# Antibody Fv contacts on a DUF4288 domain-containing protein from Flavobacterium

## The covered surface and the starting contacts

The binder covered a mixed surface on the target, a DUF4288 domain-containing protein from Flavobacterium. One side was a greasy patch on a helix, the middle was a loop flanked by strands, and the far side carried several acidic residues. The binder was an antibody Fv, made of a heavy-chain domain (VH) and a light-chain domain (VL). Residues were numbered sequentially along each chain as shown, not by an antibody scheme.

Target sequence: MEYTIVNRQINISDKKYWILSGELNNYTIKQLNQTISDMEDVFNGKYPSSSFYGEVVFCVEYDKSKAKIEYYSEYVSEEPTLDIYNMLKDFRDKLIKYESEQNI

Starting Fv, VH and VL: VH: QVQLVQSGAEVKKPGSSVKVSCKASGGNFGISVISWVRQAPGQGLEWMGGIFPFFGLTNYAQKFQGRVTITADESTSTAYMELSSLRSEDTAVYYCARLRREGARSLFIAVWGQGTMVTVSS VL: QSVLTQPPSVSGAPGQRVTISCTGGNSNLLKRNYVHWYQQLPGAAPKLLIYGNNKRASGVPDRFSGSQSGTSASLAITGLQADDEADYYCQSYERSLRTFFFGGGTQLTVL

In silico complex, binder last:
Amino acid sequence: MEYTIVNRQINISDKKYWILSGELNNYTIKQLNQTISDMEDVFNGKYPSSSFYGEVVFCVEYDKSKAKIEYYSEYVSEEPTLDIYNMLKDFRDKLIKYESEQNI
Amino acid sequence: QVQLVQSGAEVKKPGSSVKVSCKASGGNFGISVISWVRQAPGQGLEWMGGIFPFFGLTNYAQKFQGRVTITADESTSTAYMELSSLRSEDTAVYYCARLRREGARSLFIAVWGQGTMVTVSS
Amino acid sequence: QSVLTQPPSVSGAPGQRVTISCTGGNSNLLKRNYVHWYQQLPGAAPKLLIYGNNKRASGVPDRFSGSQSGTSASLAITGLQADDEADYYCQSYERSLRTFFFGGGTQLTVL
């Protein structure tokens, strides 16, 4: 999954994921941290699966290996859970860096 | 925040069609999910179907499959519901509605339009 | 005939508490899914009251509350006011069927 992070915004290159990235751009650092922590709990075996979702359209249901992406109850695609996890961490880390630079 | 404004009341003959518009303001229309719900006089609420405008994805209640067509125009932020082969039983107020998600598995109506009265009389 | 069943009417005096039930009958719908509630004042469009079983919509006073247990959900209204006279609808959504279910509605009269 190819993406760029510029000026506090994530853009996923594949058109089918533009809504996923559009709603992720509405996430706060707190929401990203919670989602990342929930994913770590699944990797560590605390839960067999979990989910995260946008306010309107997207839902991602995942286990340790695979993440199923839905829009409006329609299956869109499946991605490796680790790829989603790494993308969310990268986005969160860059948002944190951007905010620290603005406060200075 | 988000507001939905519908077209005006209509009077139709049996066998004809009606097309109701729903203009959204506020929010991002492209990622909105718009549903339609009707209410016959003195009756309850009945879900008809909905559209996700970005991909033009539609979902229709079985009762209305084949008679209802839901479309959207992103350039004007407007959804449309067209009901064909009208009968007197189709006399109702027609509401557009913007959906919101609660958890991974549930949808609810966050915003309602003001309603459009459609009267079918011979 | 609704999958979700509500009493056709309830009544109460100003200041009293009423509850409005919403049941799935033999269905597991409400065991698996959230219940949401709408208020429809006379001559008006419905508006969201409660979502996710027990969360109040913006601007809804805390004398409105929702709960869910087993195959049943309940809307409670305390400190009844004349302005509460309205129709009340429960709703759920079944993702596997991609279908919205509304209750038949309950007419609340304030004496």

Structures and binding effects alike were computed, the effects coming from a structure prediction model's scoring of the interface; nothing was measured.

On the target, Trp18, Ile19, Gly22 and Glu23 belonged to the helix, with Lys16 just before it. Glu55, Val56 and Val57 formed the central loop, Tyr53 and Phe58 lay in the strands beside it, and Tyr71, Tyr72 and Ser73 ran alongside. Glu61, Glu70 and Glu74 supplied negative charge.

In the starting model, VH Phe52, Phe54 and Phe55 in CDR-H2 all lay against target Ile19. VH Val33, Leu99 and Leu107 met Tyr72, and VH Leu57 sat on Glu74. VH Arg101 in CDR-H3 lined the central loop, while VL Arg95 and Arg98 in CDR-L3 paired with the glutamates. Each variant below was built on the current lead, which at first was this starting design.

## CDR-H1 and CDR-H2 facing the helix

For the VH F54Y + VH R105H variant, binding to the target probably persisted unchanged, and the current lead was kept. VH Phe54, in CDR-H2, had rested on target Ile19; Tyr54 touched both Trp18 and Ile19. VH Arg105, in CDR-H3, had made no lasting contact, whereas His105 lay against Glu61 and hydrogen-bonded to it. VH Ile31 also reached Glu23. These added contacts did not translate into a predicted gain, and the model gave no clear reason.

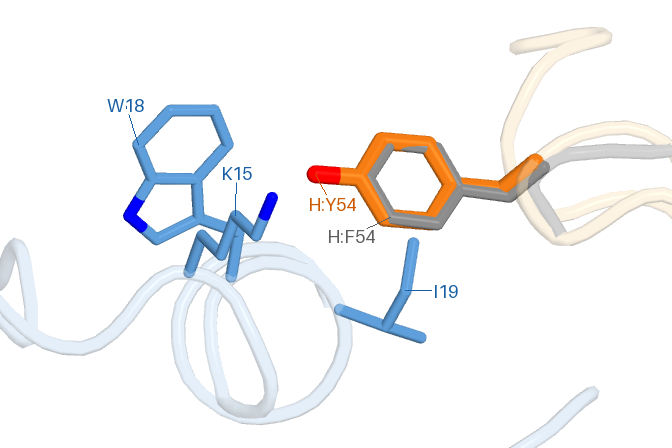
Close-up of VH F54Y, with the old side chain in gray, the new one in orange, and target residues Lys15, Trp18 and Ile19 in blue. Here and below, any dashes link polar atoms that lie close in one sampled model; the text goes by what most predictions agree on, which may be fewer bonds.

In simulations of the complex with the target, the VH S32Y variant was predicted to bind as favorably as the current lead, which stayed in place. VH Ser32, in CDR-H1, had no steady partner on the target, and neither did Tyr32. The larger aromatic ring apparently found nothing to hold, which would fit the level prediction.

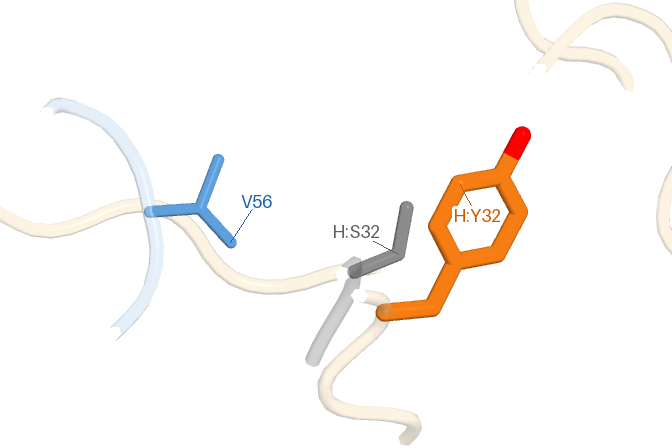
Close-up of VH S32Y, with target residue Val56 drawn.

For VH F52T + VH L99F, the outcome was a binder likely looser than the current lead, so neither edit was carried forward. VH Phe52, in CDR-H2, had covered target Ile19, Val57 and Tyr72, and VH Leu99, in CDR-H3, had also met Tyr72. The variant's placement was too uncertain to read new contacts. Threonine is smaller and more polar than phenylalanine, so it may have filled this greasy site poorly, but the two edits were not separated.

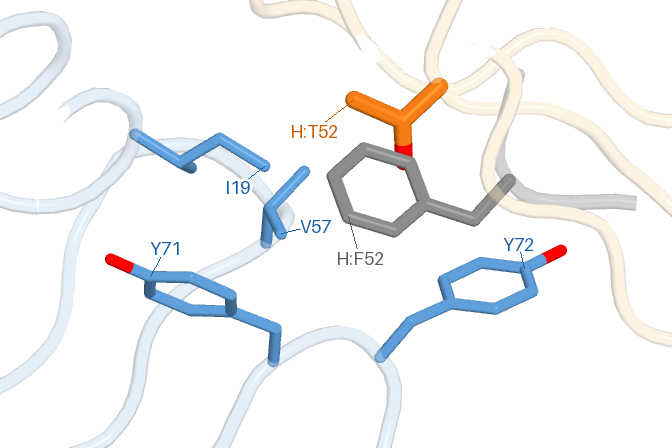
Close-up of VH F52T, with target residues Ile19, Val57, Tyr71 and Tyr72 drawn.

Per the model, VH F55H probably lowered affinity for the target, and the lead did not change. VH Phe55, in CDR-H2, had been wedged against target Ile19 and Tyr71. No trustworthy pose was obtained with His55, so its contacts remain unknown. Histidine is more polar than phenylalanine, which may have suited the hydrophobic Ile19 less well.

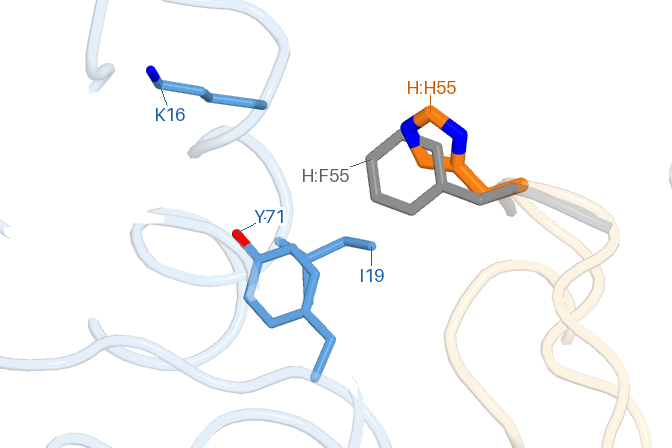
Close-up of VH F55H, laid onto the earlier design's pose, with target residues Lys16, Ile19 and Tyr71 drawn.

## CDR-H3 along the central loop and strands

VH R100L vs. the current lead: weaker, by prediction, and the edit was dropped. VH Arg100, in CDR-H3, had only grazed target Glu55, and the model could not place the leucine variant reliably. Exchanging a positive charge for a neutral, greasy side chain beside an acidic residue probably removed a favorable attraction.

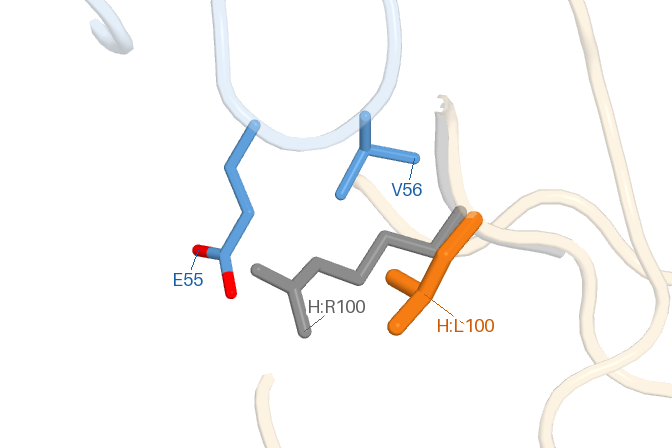
Close-up of VH R100L, with target residues Glu55 and Val56 drawn.

For the VH A104F + VL Y93L variant, binding to the target probably deteriorated, leaving the lead as it was. VH Ala104, in CDR-H3, had sat lightly among target Ser51, Tyr53, Cys59 and Glu61. VL Tyr93, in CDR-L3, had hydrogen-bonded to Ser73. The variant's pose was unreliable. Phenylalanine may have been too bulky for the space alanine occupied, though the loss of the tyrosine could equally have contributed.

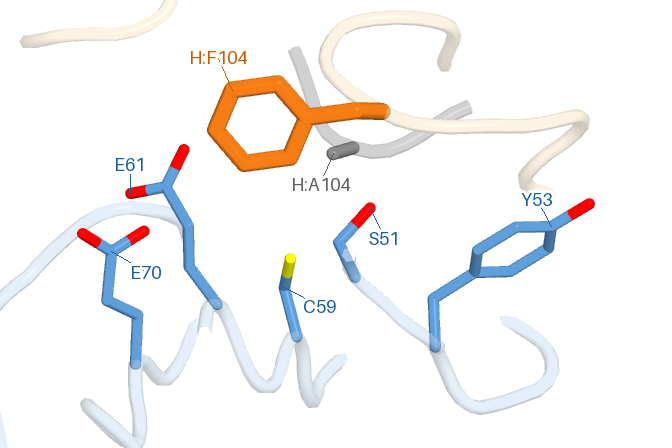
Close-up of VH A104F, with target residues Ser51, Tyr53, Cys59, Glu61 and Glu70 drawn.

In simulations of the complex, the VH F52L + VH R105H variant was predicted to bind more favorably than the current lead, and both edits were carried forward. Leu52 stayed against target Ile19 and Val57 but gave up Tyr72, which VH Asn59 now covered. His105 hydrogen-bonded to Glu61 and lay against it, where Arg105 had made no steady contact. The side chain of VH Arg101 added a hydrogen bond to the backbone of Phe58, while VL Arg95 came close to Lys68, a pairing of like charges. The smaller leucine may have let neighboring residues settle better, but the edits were never tested apart.

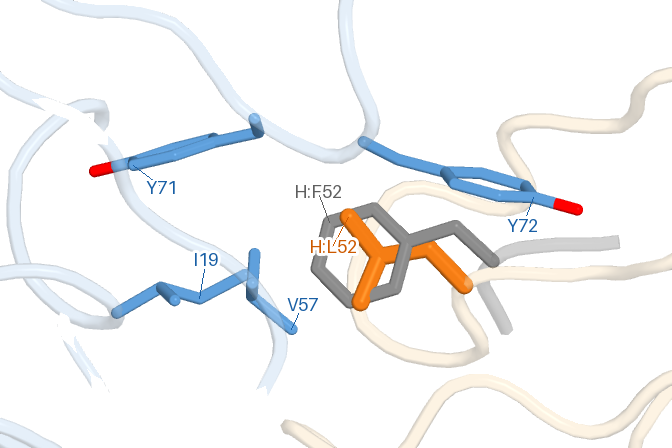
Close-up of VH F52L, with target residues Ile19, Val57, Tyr71 and Tyr72 drawn.

For VH F108L, the outcome was a binder likely tighter than the current lead, and the edit was kept. VH Phe108, near the end of CDR-H3, had no steady target contact, and Leu108 had none either. The salt bridge between VH Arg100 and target Glu55 was also missing from the new model. The listed contacts therefore do not explain the gain; an effect within the antibody itself is possible.

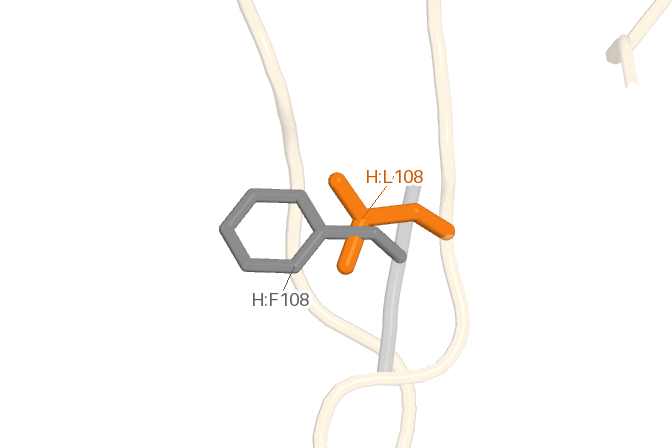
Close-up of VH F108L, where no target residue was near enough to be drawn.

## The CDR-H2 base and rim, with the VL arginines

Per the model, VH I51F + VH L99F probably lowered affinity for the target by a large margin, and neither edit was adopted. VH Ile51, in CDR-H2, had brushed target Tyr72, and Phe51 lost even that. Phe99 still lay against Tyr72, as Leu99 had. Around them, VH Ile31 let go of Ile19, and VH Val33 and Asn59 both left Tyr72. Two larger aromatic rings may have pushed their neighbors out of place.

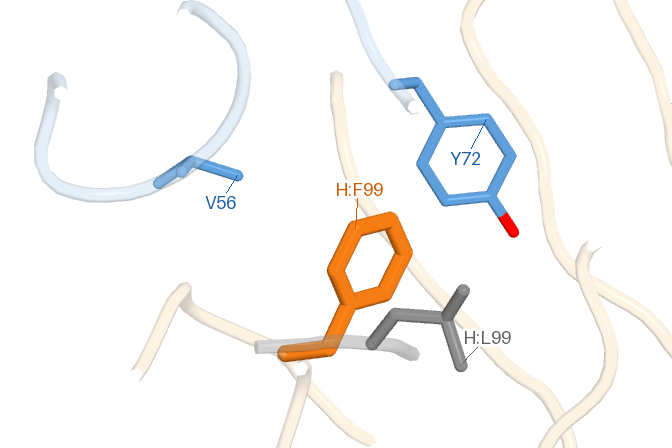
Close-up of VH L99F, with target residues Val56 and Tyr72 drawn.

VH L57R + VL R95A vs. the current lead: equivalent, as computed, so the lead was retained. VH Leu57, at the edge of CDR-H2, had lain against target Glu74. Arg57 kept that contact, formed a salt bridge with Glu74, and hydrogen-bonded to the backbone of Tyr71. On the other chain, Ala95 lost the salt bridges that VL Arg95 had made with Glu61 and Glu70 and merely skimmed Ser73. VH Phe55 also left Lys16. Charge gained at one place may have offset charge lost at the other.

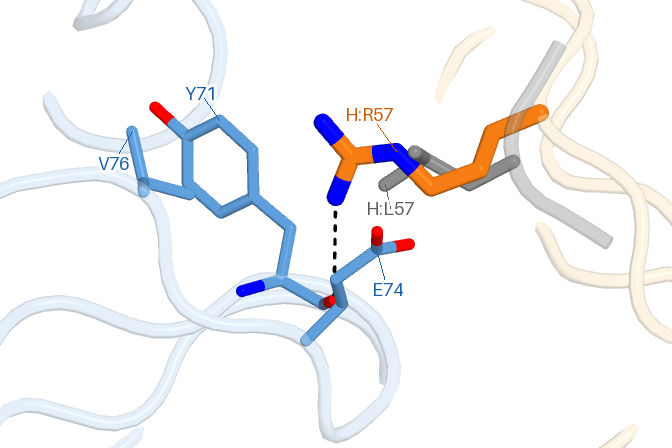
Close-up of VH L57R, with target residues Tyr71, Glu74 and Val76 drawn.

For the VH P53T variant, binding to the target probably improved, and Thr53 joined the lead. Neither VH Pro53, in CDR-H2, nor its replacement made steady contact with the target. The changes appeared nearby: VH Ile31 reached Gly22 and Glu23, and VH Leu52 reached Tyr71, while VH Phe54 moved off Ile19. Proline restricts the backbone more than threonine does, so the edit may have let the loop settle differently.

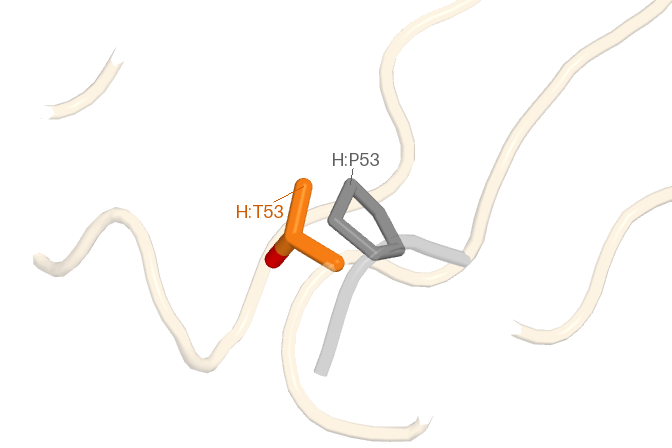
Close-up of VH P53T, where no target residue was near enough to be drawn.

In simulations of the complex, the VH R100H + VL R98Y variant was predicted to bind less favorably than the current lead, which was left unaltered. His100 still lay against target Glu55, as VH Arg100 had. VL Arg98 had bridged to Glu74, hydrogen-bonded to the backbone of Ser73 and covered both residues; Tyr98 kept only its contact with Ser73. The backbone of VH Gly103 gained a hydrogen bond to Tyr53. Against that, VH Phe55 lost Lys16, VH Ala104 lost Tyr53, and VL Tyr93 lost its hydrogen bond to Ser73. The missing charge pair with Glu74 probably mattered, though the two edits cannot be told apart.

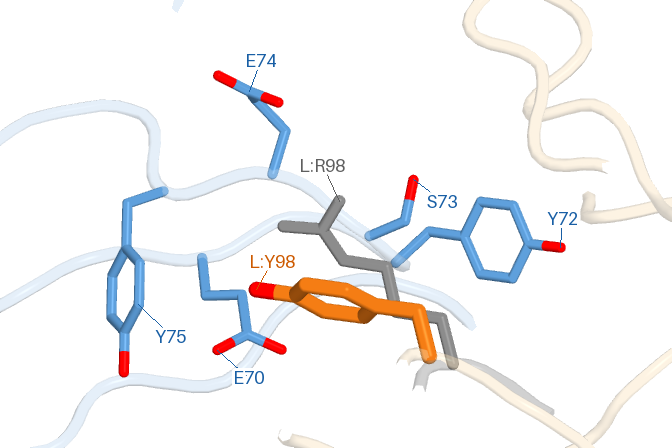
Close-up of VL R98Y, with target residues Glu70, Tyr72, Ser73, Glu74 and Tyr75 drawn.

## The center of the interface

For VH G50F + VH R98K, the outcome was a binder likely much looser than the current lead, and both edits were discarded. VH Gly50, at the base of CDR-H2, had come within light touch of target Tyr72, and VH Arg98, at the start of CDR-H3, had done the same with Val56. The variant had no dependable pose. A phenylalanine in place of glycine adds a great deal of bulk, which this spot may not have accommodated.

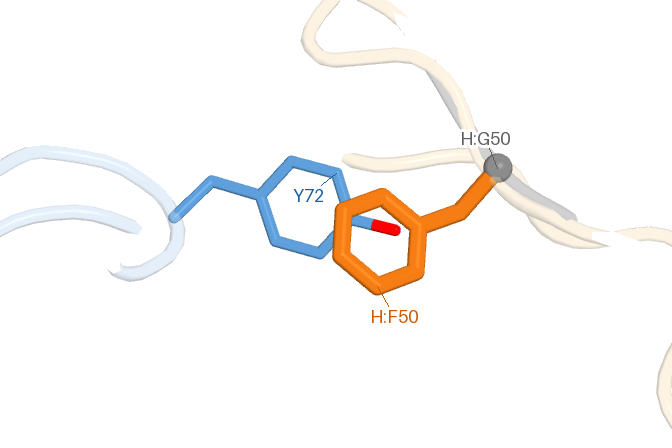
Close-up of VH G50F, laid onto the earlier design's pose, with target residue Tyr72 drawn.

Per the model, VH L52I + VH R98G probably lowered affinity for the target substantially, and the lead stood. VH Leu52 had spanned target Ile19, Val57, Tyr71 and Tyr72, but Ile52 held only the two tyrosines. Gly98 lost the slight contact with Val56. VH Leu99 gained Tyr72, yet VH Ile31 left Gly22 and Glu23, and VH Asn59 left Tyr72. Isoleucine branches closer to the backbone than leucine, which may be why it no longer reached Ile19 and Val57.

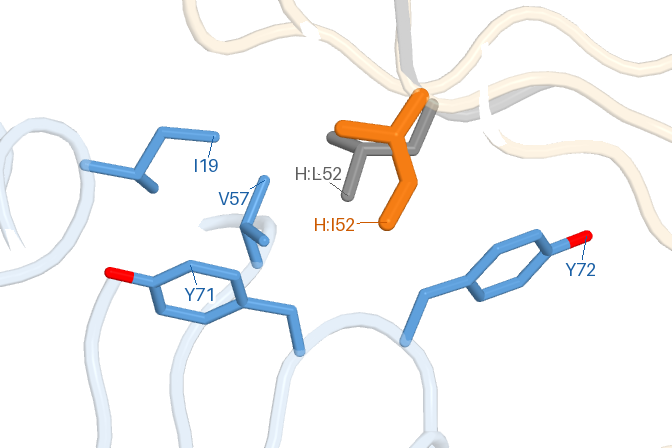
Close-up of VH L52I, with target residues Ile19, Val57, Tyr71 and Tyr72 drawn.

VH S32E + VH G103L vs. the current lead: far weaker, by prediction, and neither edit was taken up. VH Ser32 had skimmed target Val56 and Val57, and VH Gly103, in CDR-H3, had skimmed Tyr53. The variant could not be placed with confidence. A negative charge beside two valines was probably unfavorable, although the bulkier Leu103 may have shared the blame.

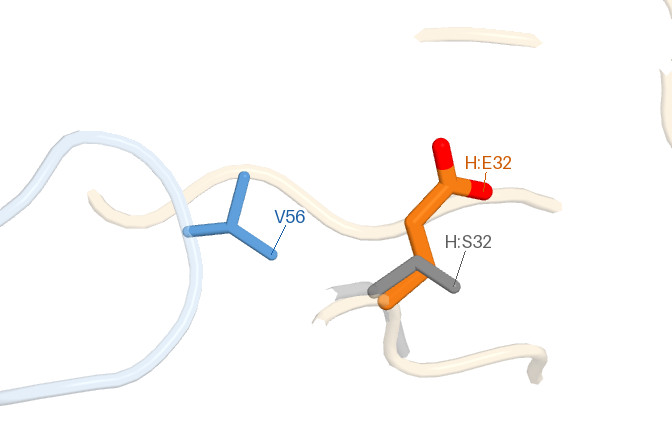
Close-up of VH S32E, with target residue Val56 drawn.

For the VH L99Y + VH R101K variant, binding to the target probably deteriorated sharply, and the lead was unchanged. VH Leu99 had lightly touched target Val56 and Tyr72. VH Arg101 had done far more: it lay against Tyr53 and Val56, shared a backbone-to-backbone hydrogen bond with Glu55, and used its side chain to hydrogen-bond to the backbones of Val57 and Phe58. No reliable pose emerged. Lysine keeps the charge but offers fewer hydrogen-bonding groups than arginine, so it may not have replaced that network.

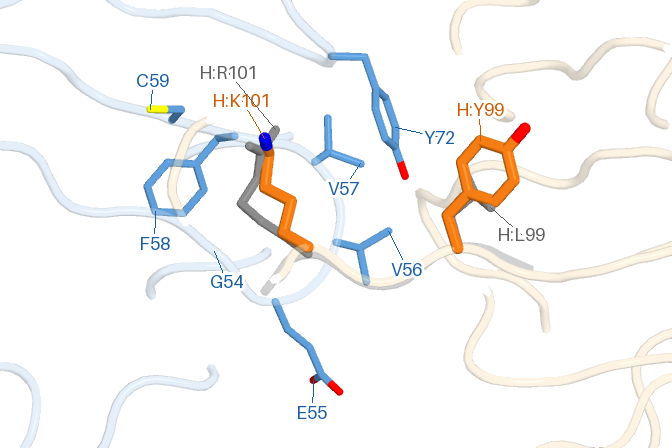
Close-up of VH R101K and VH L99Y, with target residues Gly54, Glu55, Val56, Val57, Phe58, Cys59 and Tyr72 drawn.

## The helix patch and the Tyr72 surroundings

In simulations of the complex, the VH I31L + VH F54Y variant was predicted to bind more favorably than the current lead, and both edits were carried forward. VH Ile31, in CDR-H1, had covered target Ile19, Gly22 and Glu23; Leu31 kept these and added Trp18. VH Phe54 had rested on Trp18, and Tyr54 touched Ile19 as well. VH Ala104 lost Tyr53. Fuller coverage of the helix's hydrophobic patch may explain the gain, with the credit shared between the edits.

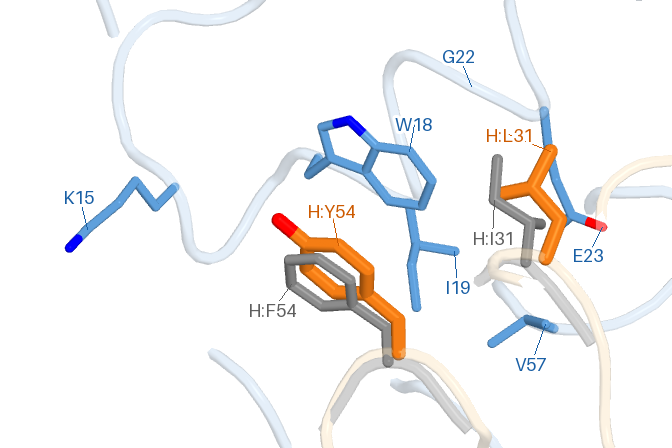
Close-up of VH I31L and VH F54Y, with target residues Lys15, Trp18, Ile19, Gly22, Glu23 and Val57 drawn.

For VH L57T + VH L107M, the outcome was a binder likely tighter than the current lead, and both edits were adopted. Thr57 no longer held target Glu74, and Met107 only grazed Val56 and Tyr72, where VH Leu107 had lain firmly against Tyr72. Other residues closed in on Tyr72: VH Asn59 hydrogen-bonded to it, VH Leu99 lay against it, and the side chain of VL Arg98 hydrogen-bonded to its backbone. VH Leu52 left it. This rearrangement may have outweighed the direct losses.

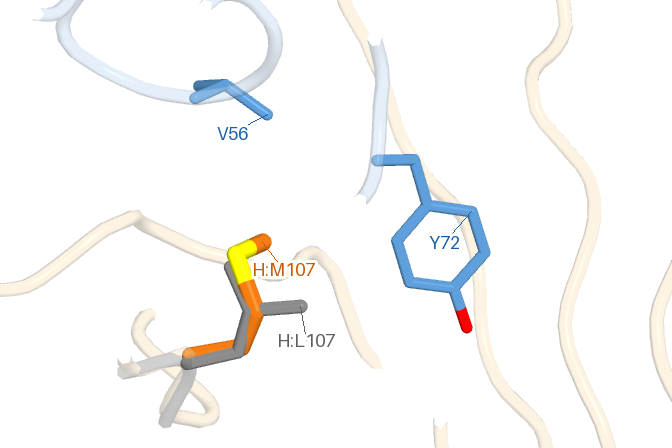
Close-up of VH L107M, with target residues Val56 and Tyr72 drawn.

This last variant was the overall best, and its predicted binding was far better than that of the starting design. Relative to the start, it carried VH I31L, F52L, P53T, F54Y, L57T, R105H, L107M and F108L, with VL unchanged.

Final Fv, VH and VL: VH: QVQLVQSGAEVKKPGSSVKVSCKASGGNFGLSVISWVRQAPGQGLEWMGGILTYFGTTNYAQKFQGRVTITADESTSTAYMELSSLRSEDTAVYYCARLRREGAHSMLIAVWGQGTMVTVSS VL: QSVLTQPPSVSGAPGQRVTISCTGGNSNLLKRNYVHWYQQLPGAAPKLLIYGNNKRASGVPDRFSGSQSGTSASLAITGLQADDEADYYCQSYERSLRTFFFGGGTQLTVL

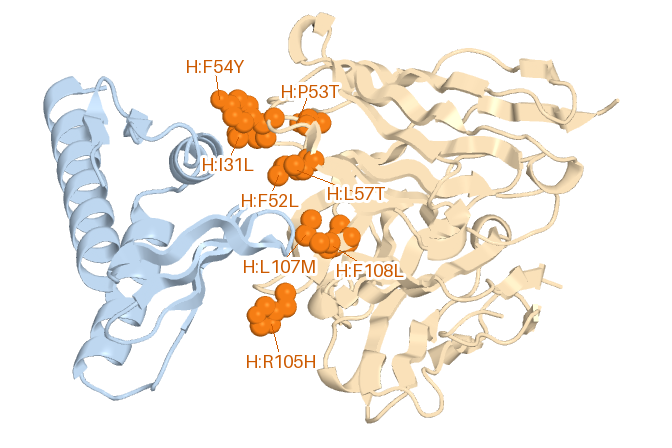
The whole final complex, with the target in pale blue, the binder in pale orange, and side chains that differ from the start shown as orange spheres.

## What this target wants from a binder

Against the helix, the predictions favored hydrophobic and aromatic side chains: leucine at VH 31, tyrosine at VH 54 and phenylalanine at VH 55, covering target Trp18 and Ile19. Only the loss of Phe55 was tested alone. Tyr54 was level in one pairing and part of a gain in another, so its own value stayed open. At VH 52, leucine did best, while threonine and isoleucine each appeared in weaker pairs.

Along the central loop, the predictions favored keeping arginine at VH 100 and 101. Leucine at 100 was predicted to be worse by itself; histidine at 100 and lysine at 101 fell only in combinations. Leucine at VH 99 also looked worth keeping, since every variant with an aromatic residue there lost ground, though always alongside another edit. VH Arg98 was likewise replaced only in losing pairs.

Toward the acidic side, VL Arg98 suited Glu74, and histidine at VH 105 could hydrogen-bond to Glu61. VL Arg95 paired with Glu61 and Glu70, yet its loss was tolerated when VH 57 became arginine. VH 57 itself accepted threonine in the final design.

The predictions advised caution about added bulk at VH 50, 51, 103 and 104, and about negative charge at VH 32, where tyrosine was merely neutral. These warnings, apart from the neutral tyrosine, rest on paired edits. Finally, P53T and F108L each helped alone without steady target contact, a reminder that positions outside the direct interface can matter too.